Substitutions in a minibinder against a bacterial LytTR-type protein

The surface this binder covers, on a bacterial HTH LytTR-type domain-containing protein, is made mostly of strands, with adjoining loops and a short stretch of helix. It mixes aromatic and aliphatic side chains with charged and polar ones. All structures and binding outcomes here are predictions drawn from models of the interface, and none is measured.

Target sequence: MKVTILDTGPEEEDEIIIRCSSLNEDLVKLINRLKQGGNKLTVYQDNGMFFVEPEDVFYFEAVDQKVFAYCSSEVYQVKSRLYELLEELPGREFLRVSKSSILNLNKIRRLAPAFGGRYEALLENGERVIISRQYVALLKEKLGV

Starting binder, 80 residues: MTPYERLRKRRVREVKALFDAAFANGLTDLDEFNALWKIAFAAQDEATPPDYDGNDTDFAEFTALLAEIRYEFREAVRRQ

Computed backbone of the complex, before any changes:
């Protein structure tokens, strides 16, 4: 594989050009890795495909064997399972908070104790997410509380 | 069936009925949703055994209902 680096003008965007005779599996994997390095998630809504910055996702939740990404006002489906998302997401920003949920720690406005050893997170969009008892200790460690 | 299993099944039915009625009446207000959601979490807590260790699949039905309700609310707001 040949790699060529060209200088661009100060007003030009950096770009990556892939020249190939066919789009094989290795190139597809490379393209997907480049997209993730650009901080984009592939998500789906109403039979459409979208790209969302991980930092714009408030939380992920498994619903009826599907996984959904909840943004400020929009809901998208992701094709990944929760454990796959944890492997791909920035580990300092996302934490599993229940059997079925991953929370973006940067979207927490307020954190408070709740019943039964749980915690409740008030998110920046006014939604509330419960942190299951099993995950509270790790959450507190990550937040320094 | 244990007392907690019986209580859980009753609370699942009650929470489902509560939100079905709210959605039928056009629930799309977040403050109203959060108030109802607090009731649902209290119902789940009441059905939680005192020796619950966090790995119990006994709550799968309740957890699934709560996730479905949250998804339905977000869809109702989006279609508004």
């Amino acid at each position: 594989m040949k790699v060529t680096i060209l200088d661009t003008g100060p007003e030009e965007e950096d770009e990556i050009i892939i020249r190939c005779s066919s789009l094989n599996e290795d190139l597809v994997k490379l393209i997907n890795r480049l997209k993730q390095g650009g901080n984009k998630l592939t998500v789906y809504q109403d039979n459409g495909m979208f790209f969302v910055e991980p930092e714009d996702v408030f939380y992920f939740e498994a619903v009826d064997q599907k996984v959904f990404a909840y943004c400020s006002s929009e809901v998208y489906q992701v094709k990944s399972r929760l454990y796959e998302l944890l492997e791909e997401l920035p580990g300092r920003e996302f934490l599993r908070v229940s059997k079925s949920s991953i929370l973006n720690l940067n979207k927490i406005r307020r954190l408070a104790p709740a019943f039964g050893g749980r915690y409740e997170a008030l998110l920046e969009n006014g939604e509330r997410v419960i942190i299951s008892r099993q995950y509270v200790a790790l959450l507190k460690e990550k937040l320094g509380v | 069936m244990t007392p907690y299993e019986r209580l859980r099944k009753r609370r699942v039915r009650e929470v489902k009925a509560l939100f079905d009625a709210a959605f039928a009446n056009g629930l799309t207000d977040l403050d109203e949703f959060n108030a109802l959601w607090k009731i649902a979490f209290a119902a789940q807590d009441e059905a939680t055994p005192p020796d619950y260790d966090g790995n119990d699949t006994d709550f799968a039905e309740f957890t699934a209902l709560l996730a479905e309700i949250r998804y339905e609310f977000r869809e109702a707001v989006r279609r508004q």

At the start, the binder's second helix lies against target F115, R118, G126, R128 and I130, while its third helix meets a patch that includes target Y59, E61, F68, Y70 and E127. Each mutant is made from the best design so far, called the reference, and compared with it. Substituted positions always belong to the binder.

Applied to the starting design, L to Q at position 30 is predicted to disfavor binding. The leucine, in the second helix, rests against target G126. Glycine leaves its backbone open to close packing, and a polar amide may cover it less well. The mutant cannot be placed reliably on the target, so its own contacts are unknown. Leucine stays.

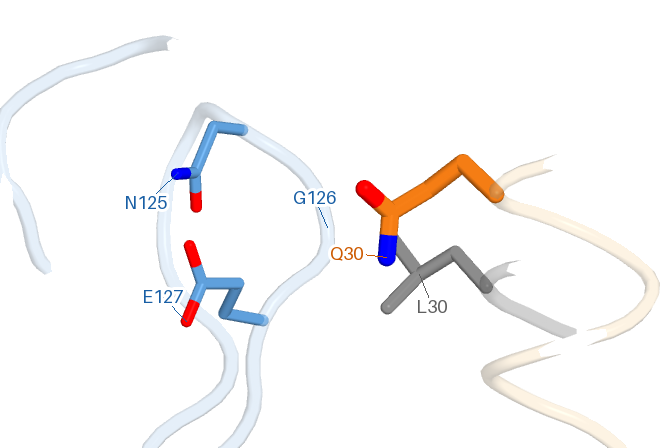
L to Q at position 30 near target N125, G126 and E127, with the old side chain gray, the new one orange and target residues blue. These views use one predicted model apiece and draw its polar contacts as dashes; the text follows the consensus of the predictions, so the two can differ.

With A to Y at position 67 and R to W at position 74, the binder is expected to hold the target more loosely. In the third helix, A67 sits against target E61. Binder R74 lies on target Y70 and V75, forms a salt bridge with E127 and hydrogen bonds to the backbone of C71 and E74. No dependable model of the mutant complex emerges. Crowding at 67 or loss of charge at 74 could be responsible, and neither substitution is kept.

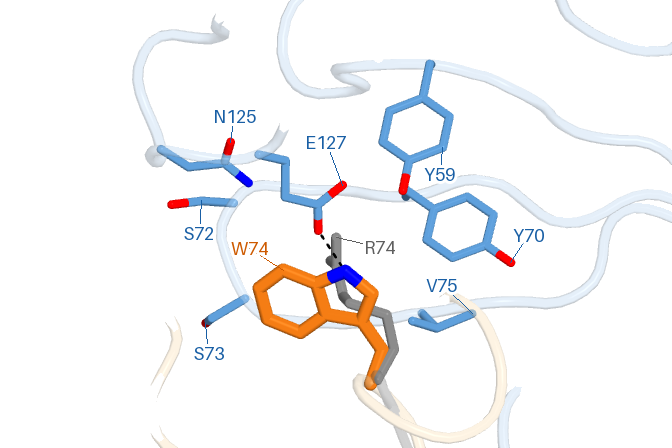
R to W at position 74, with target residues including Y70, V75 and E127.

Against the reference, N to Q at position 34 gives far worse predicted binding. This second-helix asparagine hydrogen bonds to the backbone of target G126 and touches R128. Glutamine carries the same amide one carbon farther out, which may spoil the geometry, although the mutant's placement is too uncertain to show it.

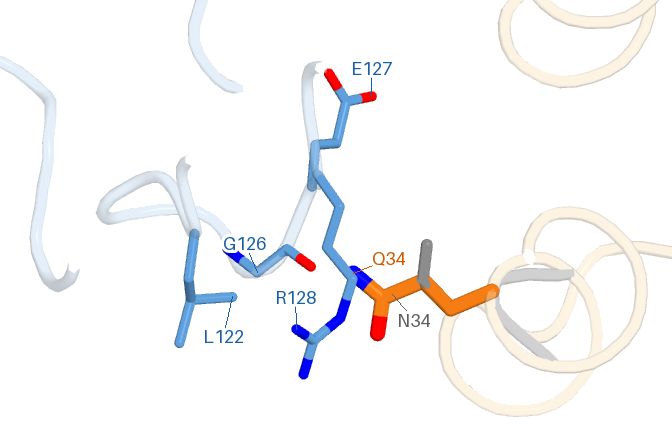
N to Q at position 34, overlaid on the reference pose beside target G126, E127 and R128.

Changing D to L at position 45 disfavors binding in the model. The aspartate, late in the second helix, contacts target F115 and pairs with the charge of R118. Leucine might seem a natural partner for a phenylalanine ring, but the mutant has no trustworthy pose and the cause remains open.

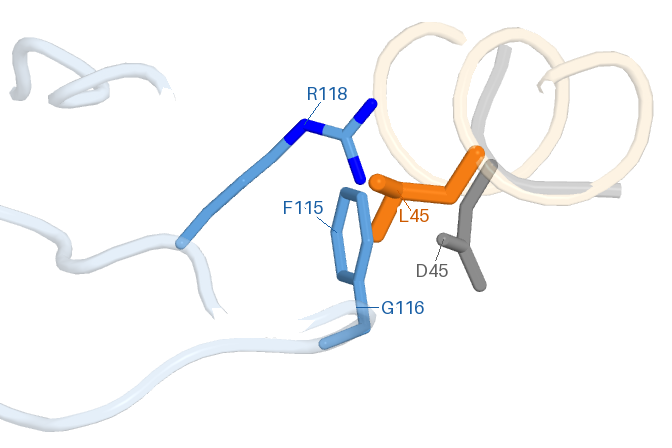
D to L at position 45, overlaid on the reference pose near target F115, G116 and R118.

A binder carrying G to S at position 54 is predicted to bind more loosely. This loop glycine only grazes target Q134, and the serine's contacts cannot be assigned. Contacts explain little here, though the loop may need a backbone shape that glycine adopts most easily.

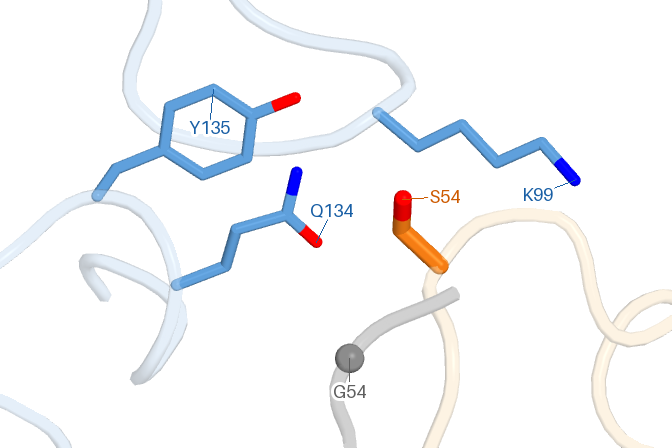
G to S at position 54, overlaid on the reference pose with target K99, Q134 and Y135.

Compared with the reference, R to P at position 70 is computed to be far worse. The arginine lies against target Y59, forms a salt bridge with E61 and hydrogen bonds to the backbone of R128. Proline can supply neither polar interaction and probably distorts the third helix as well. The mutant has no well-defined placement, and the starting design remains the reference.

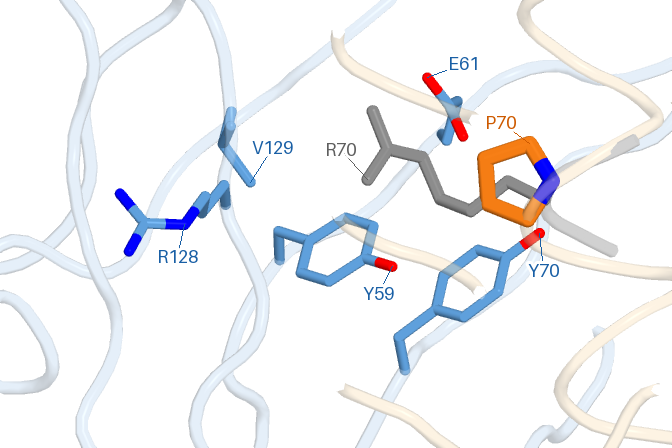
R to P at position 70, overlaid on the reference pose among target residues including Y59, E61 and R128.

Applied to the reference, D to E at position 56 strongly favors predicted binding. The aspartate, in the third helix, makes no lasting contact. Glutamate fits against target S98, K99 and S132, with hydrogen bonds to the K99 backbone and to S132. The charge is unchanged, so the gain probably comes from the reach of one extra carbon. Elsewhere, binder Q44 meets target F115 and binder Y52 meets target G116, while binder N34 loses its packing with target R128. This mutant becomes the reference.

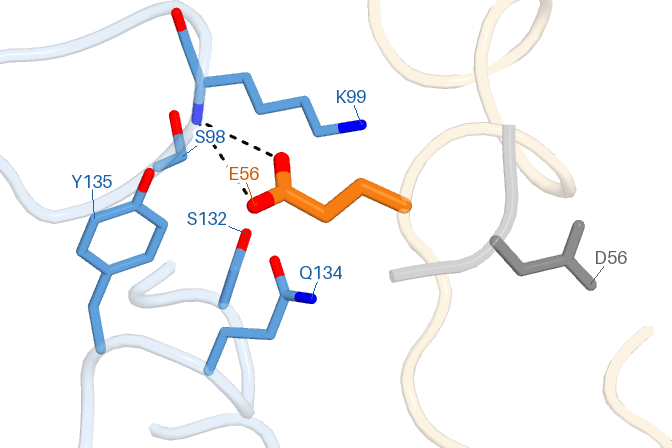
D to E at position 56, with the earlier binder overlaid on the new pose near target S98, K99 and S132.

With L to E at position 30, the binder is expected to bind much more loosely. The contact with target G126 disappears, and glutamate finds no steady partner. Binder N34 also loses its hydrogen bond to that glycine, although binder R70 gains one to target Y59. Both polar replacements at 30 fare worse than leucine, suggesting that this spot suits a nonpolar side chain.

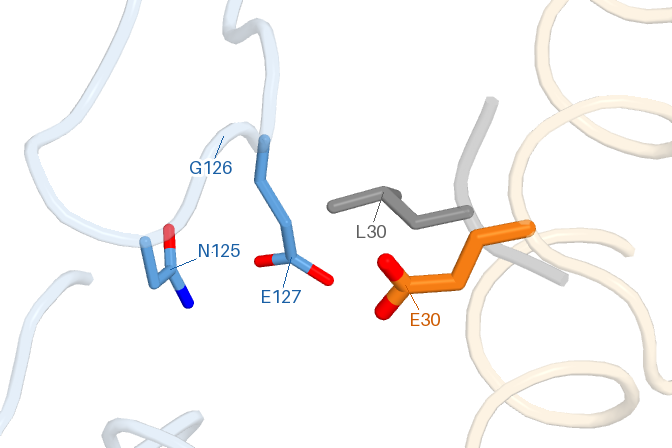
L to E at position 30 beside target N125, G126 and E127.

Set against the reference, E to D at position 56 together with E to R at position 68 gives worse predicted binding. Shortening residue 56 removes its contacts with target S98, K99 and S132. Binder T57 also loses a hydrogen bond to target K99, and binder R70 and R74 give up some contact. Farther along the third helix, residue 68 trades packing against target V63 for a salt bridge with D64. The earlier result at 56 makes the shortening the likely cause, and the pair is dropped.

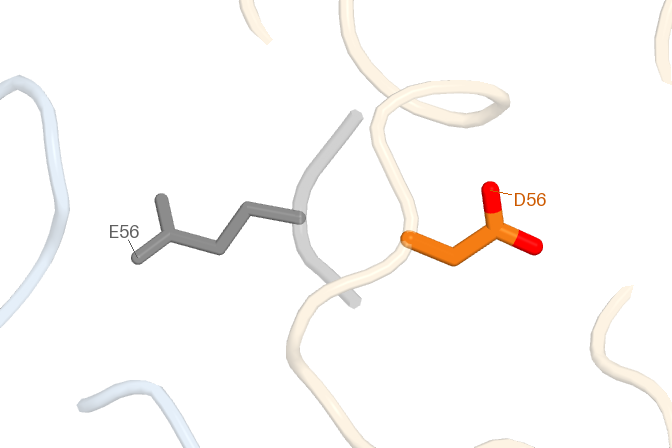
E to D at position 56, with the earlier binder overlaid on the new pose.

Combining Y to D at position 52 with G to W at position 54 strongly disfavors binding in the model. In the reference, the tyrosine rests on target G116 and its backbone hydrogen bonds to R133, while the glycine brushes target R133 and Q134. The mutant cannot be positioned with confidence. Removing one ring or forcing another into this loop could each do harm, and their effects cannot be separated here.

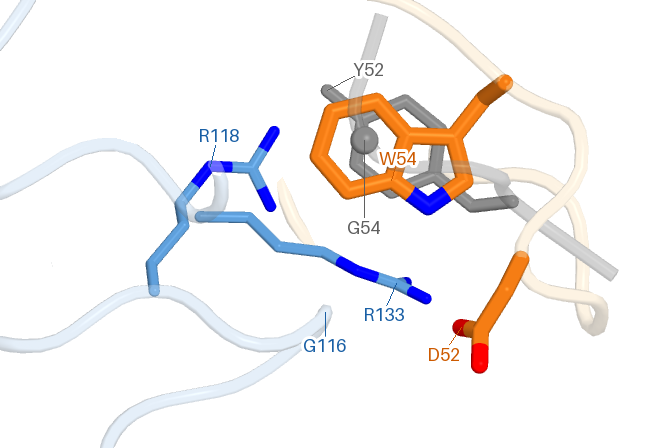
Y to D at position 52 and G to W at position 54, overlaid on the reference pose near target G116, R118 and R133.

With D to W at position 45 and E to L at position 56, predicted binding is much looser. The aspartate touches target F115, where tryptophan may be too bulky. The leucine side chain cannot reproduce glutamate's hydrogen bonds to target K99 and S132. Either could matter, and the modelled complex is too uncertain to decide.

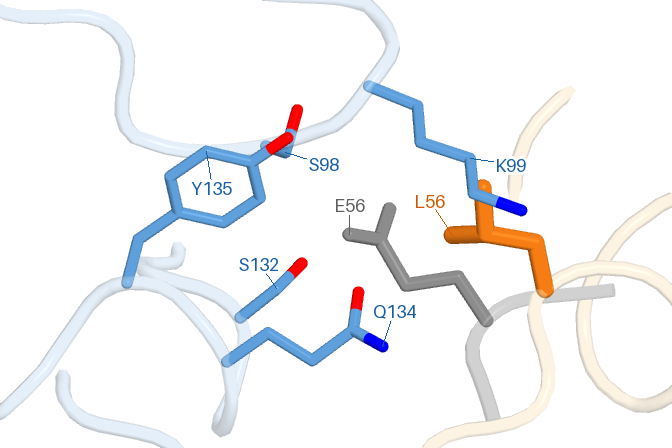
E to L at position 56, overlaid on the reference pose near target S98, K99 and S132.

Relative to the reference, Q to K at position 44 is computed to be far worse. This second-helix glutamine lies against target F115. Lysine would bring a positive charge near target R118, so repulsion is plausible, but there is no reliable pose to confirm it.

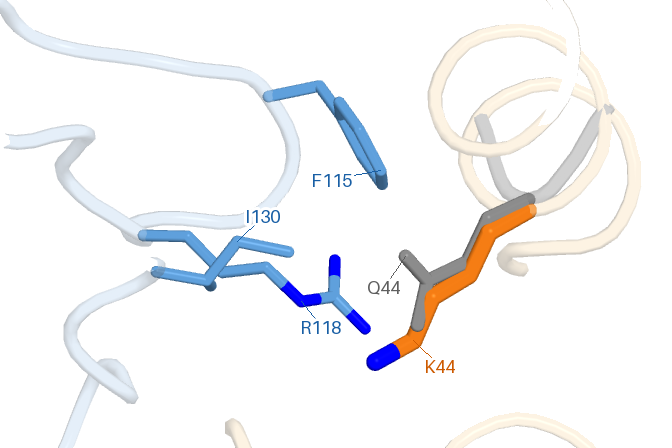
Q to K at position 44, overlaid on the reference pose with target F115, R118 and I130.

Together, D to T at position 45 and R to Q at position 79 are predicted to disfavor binding strongly. The aspartate contacts target F115, and the third-helix arginine forms a salt bridge with target D46. Neutral glutamine cannot keep that bridge, and threonine, branched next to the backbone, tends to suit helices poorly. Both explanations are tentative because the mutant's contacts are unresolved. The reference is unchanged.

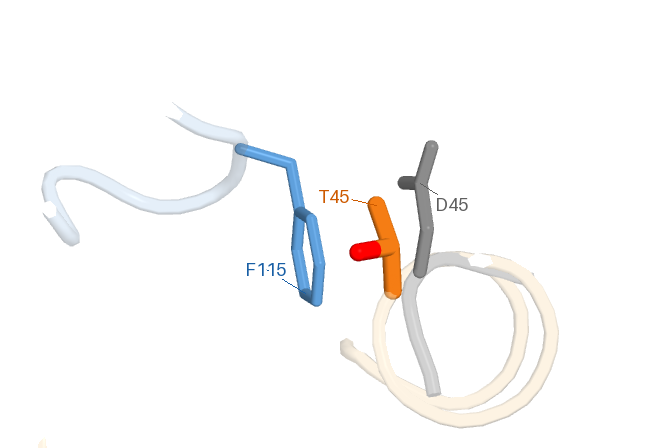
D to T at position 45, overlaid on the reference pose beside target F115.

With E to R at position 68 alone, the binder is expected to bind more tightly. Glutamate touches target V63, next to the negatively charged D64. Arginine reverses the charge, lies against target D64 and forms a salt bridge with it, while binder Y71 takes up contact with target V63. Charge matching probably explains the gain, which the shortening at 56 appears to have masked in the earlier pair. The new reference carries E56 and R68.

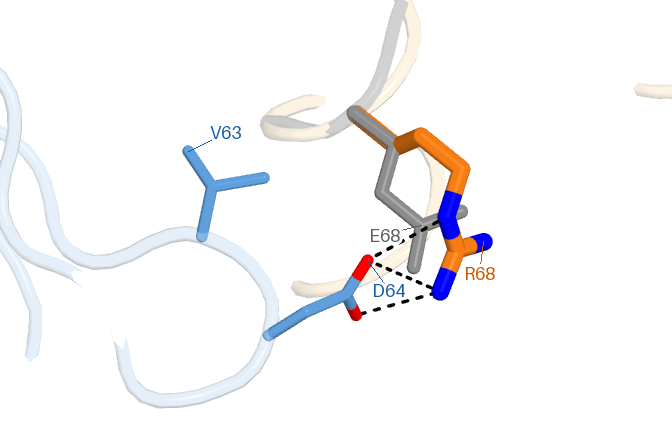
E to R at position 68 beside target V63 and D64.

Against this reference, E to Q at position 56 gives far worse predicted binding. Glutamine is about as long as glutamate, yet keeps none of its contacts with target S98, K99 and S132. Binder Q44, Y52 and T57 lose contacts too, although binder R68 gains one with target V63. Taken with the aspartate result, this suggests that the site needs both length and negative charge.

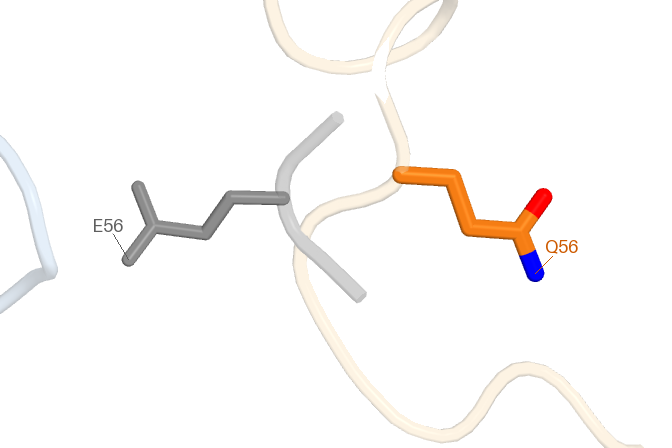
E to Q at position 56, with the earlier binder overlaid on the new pose.

Changing W to L at position 37 strongly disfavors modelled binding. The second-helix tryptophan lightly touches target E120, R128 and I130, whereas leucine only skims R128. Binder E56 also loses its hold on target S98 and K99. Such light local contacts do not explain so large an effect, but the broad ring may help set how the whole binder sits. Tryptophan stays.

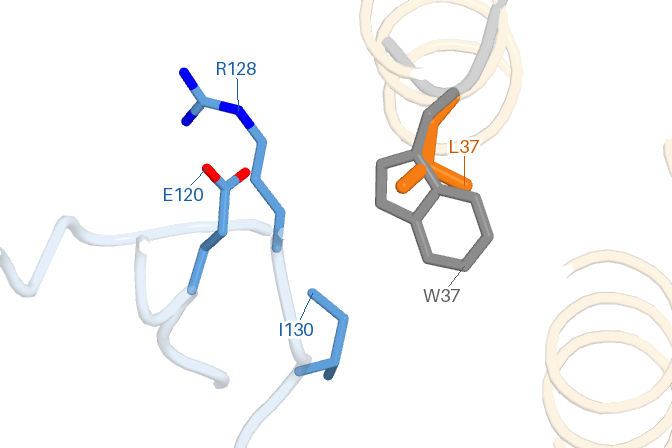
W to L at position 37 with target E120, R128 and I130.

A binder with K to S at position 38 and D to G at position 45 is predicted to bind more tightly. Both lie in the second helix. The lysine has no steady contact and serine just reaches target R128, while glycine retains only a trace of the aspartate's contact with target F115. Binder F41 and Q44 stop packing against that ring. Instead, binder Q44 leans on target R118, binder T48 hydrogen bonds to it, and binder R74 gains a hydrogen bond to the backbone of target S72. Smaller side chains may let the helix settle differently, though neither substitution can be credited alone. Both join the reference.

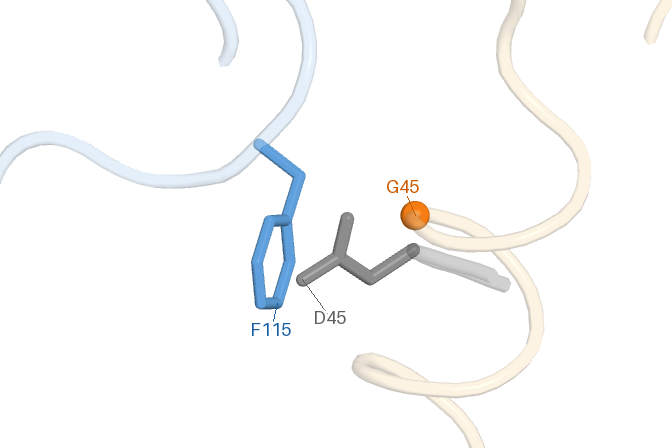
D to G at position 45 beside target F115.

Compared with that reference, Y to Q at position 52 is computed to be worse. The loop loses its packing against target G116 and its backbone hydrogen bond to R133, and glutamine makes no lasting contact. Binder D53 now touches target R133, but binder F41 loses target E120, and binder Q44 and T48 lose target R118. The ring may steady both the loop and its neighbours, and it is retained.

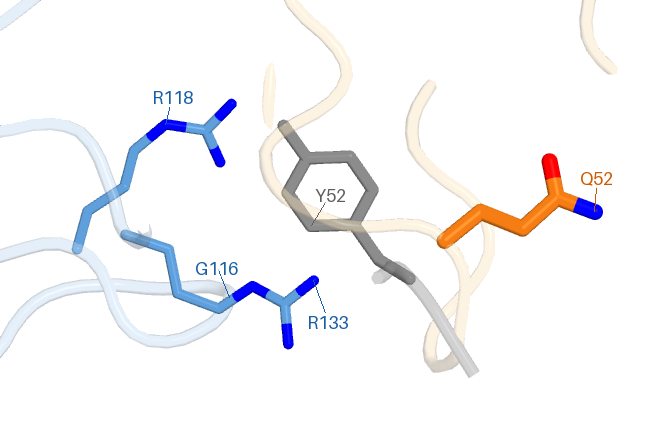
Y to Q at position 52 near target G116, R118 and R133.

The best design overall carries K to S at position 38, D to G at position 45, D to E at position 56 and E to R at position 68. Its predicted binding is far better than that of the start, and its interface is modelled with confidence.

Final binder: MTPYERLRKRRVREVKALFDAAFANGLTDLDEFNALWSIAFAAQGEATPPDYDGNETDFAEFTALLARIRYEFREAVRRQ

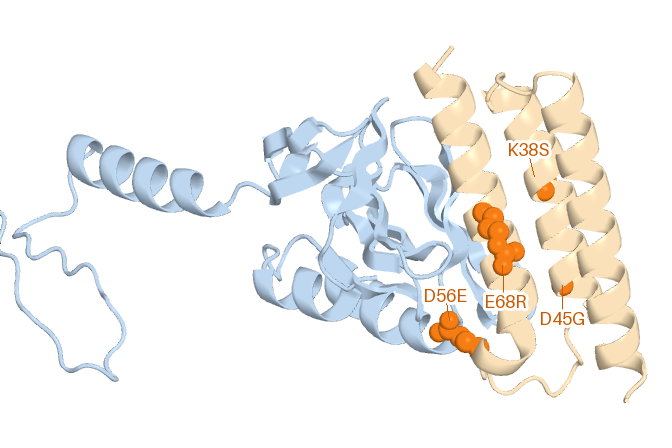
The whole final complex, with the target pale blue, the binder pale orange and the side chains that differ from the start as orange spheres.

Against this target, the predictions favor a third helix with well-placed charges. Binder position 56 calls for glutamate to reach target K99 and S132, and position 68 prefers arginine opposite target D64. Binder arginines 70, 74 and 78 pair with the target acids E61, E127 and D46, while binder Y71 covers target V63, F68 and V75. The roles of 71 and 78 rest on contacts alone.

Along the second helix and the following loop, the predictions favor nonpolar leucine at 30, the short amide of asparagine at 34, large aromatic rings at 37 and 52, neutral glutamine at 44 and glycine at 54. Binder F41, never varied, adds packing around target A114 and I130, and small residues at 38 and 45 are favored as a pair. The changes to avoid are polar side chains at 30, a longer amide at 34, loss of either ring at 37 or 52, lysine at 44, bulky nonpolar groups at 45, a side chain at 54, proline at 70, and anything that shortens or neutralizes the glutamate at 56.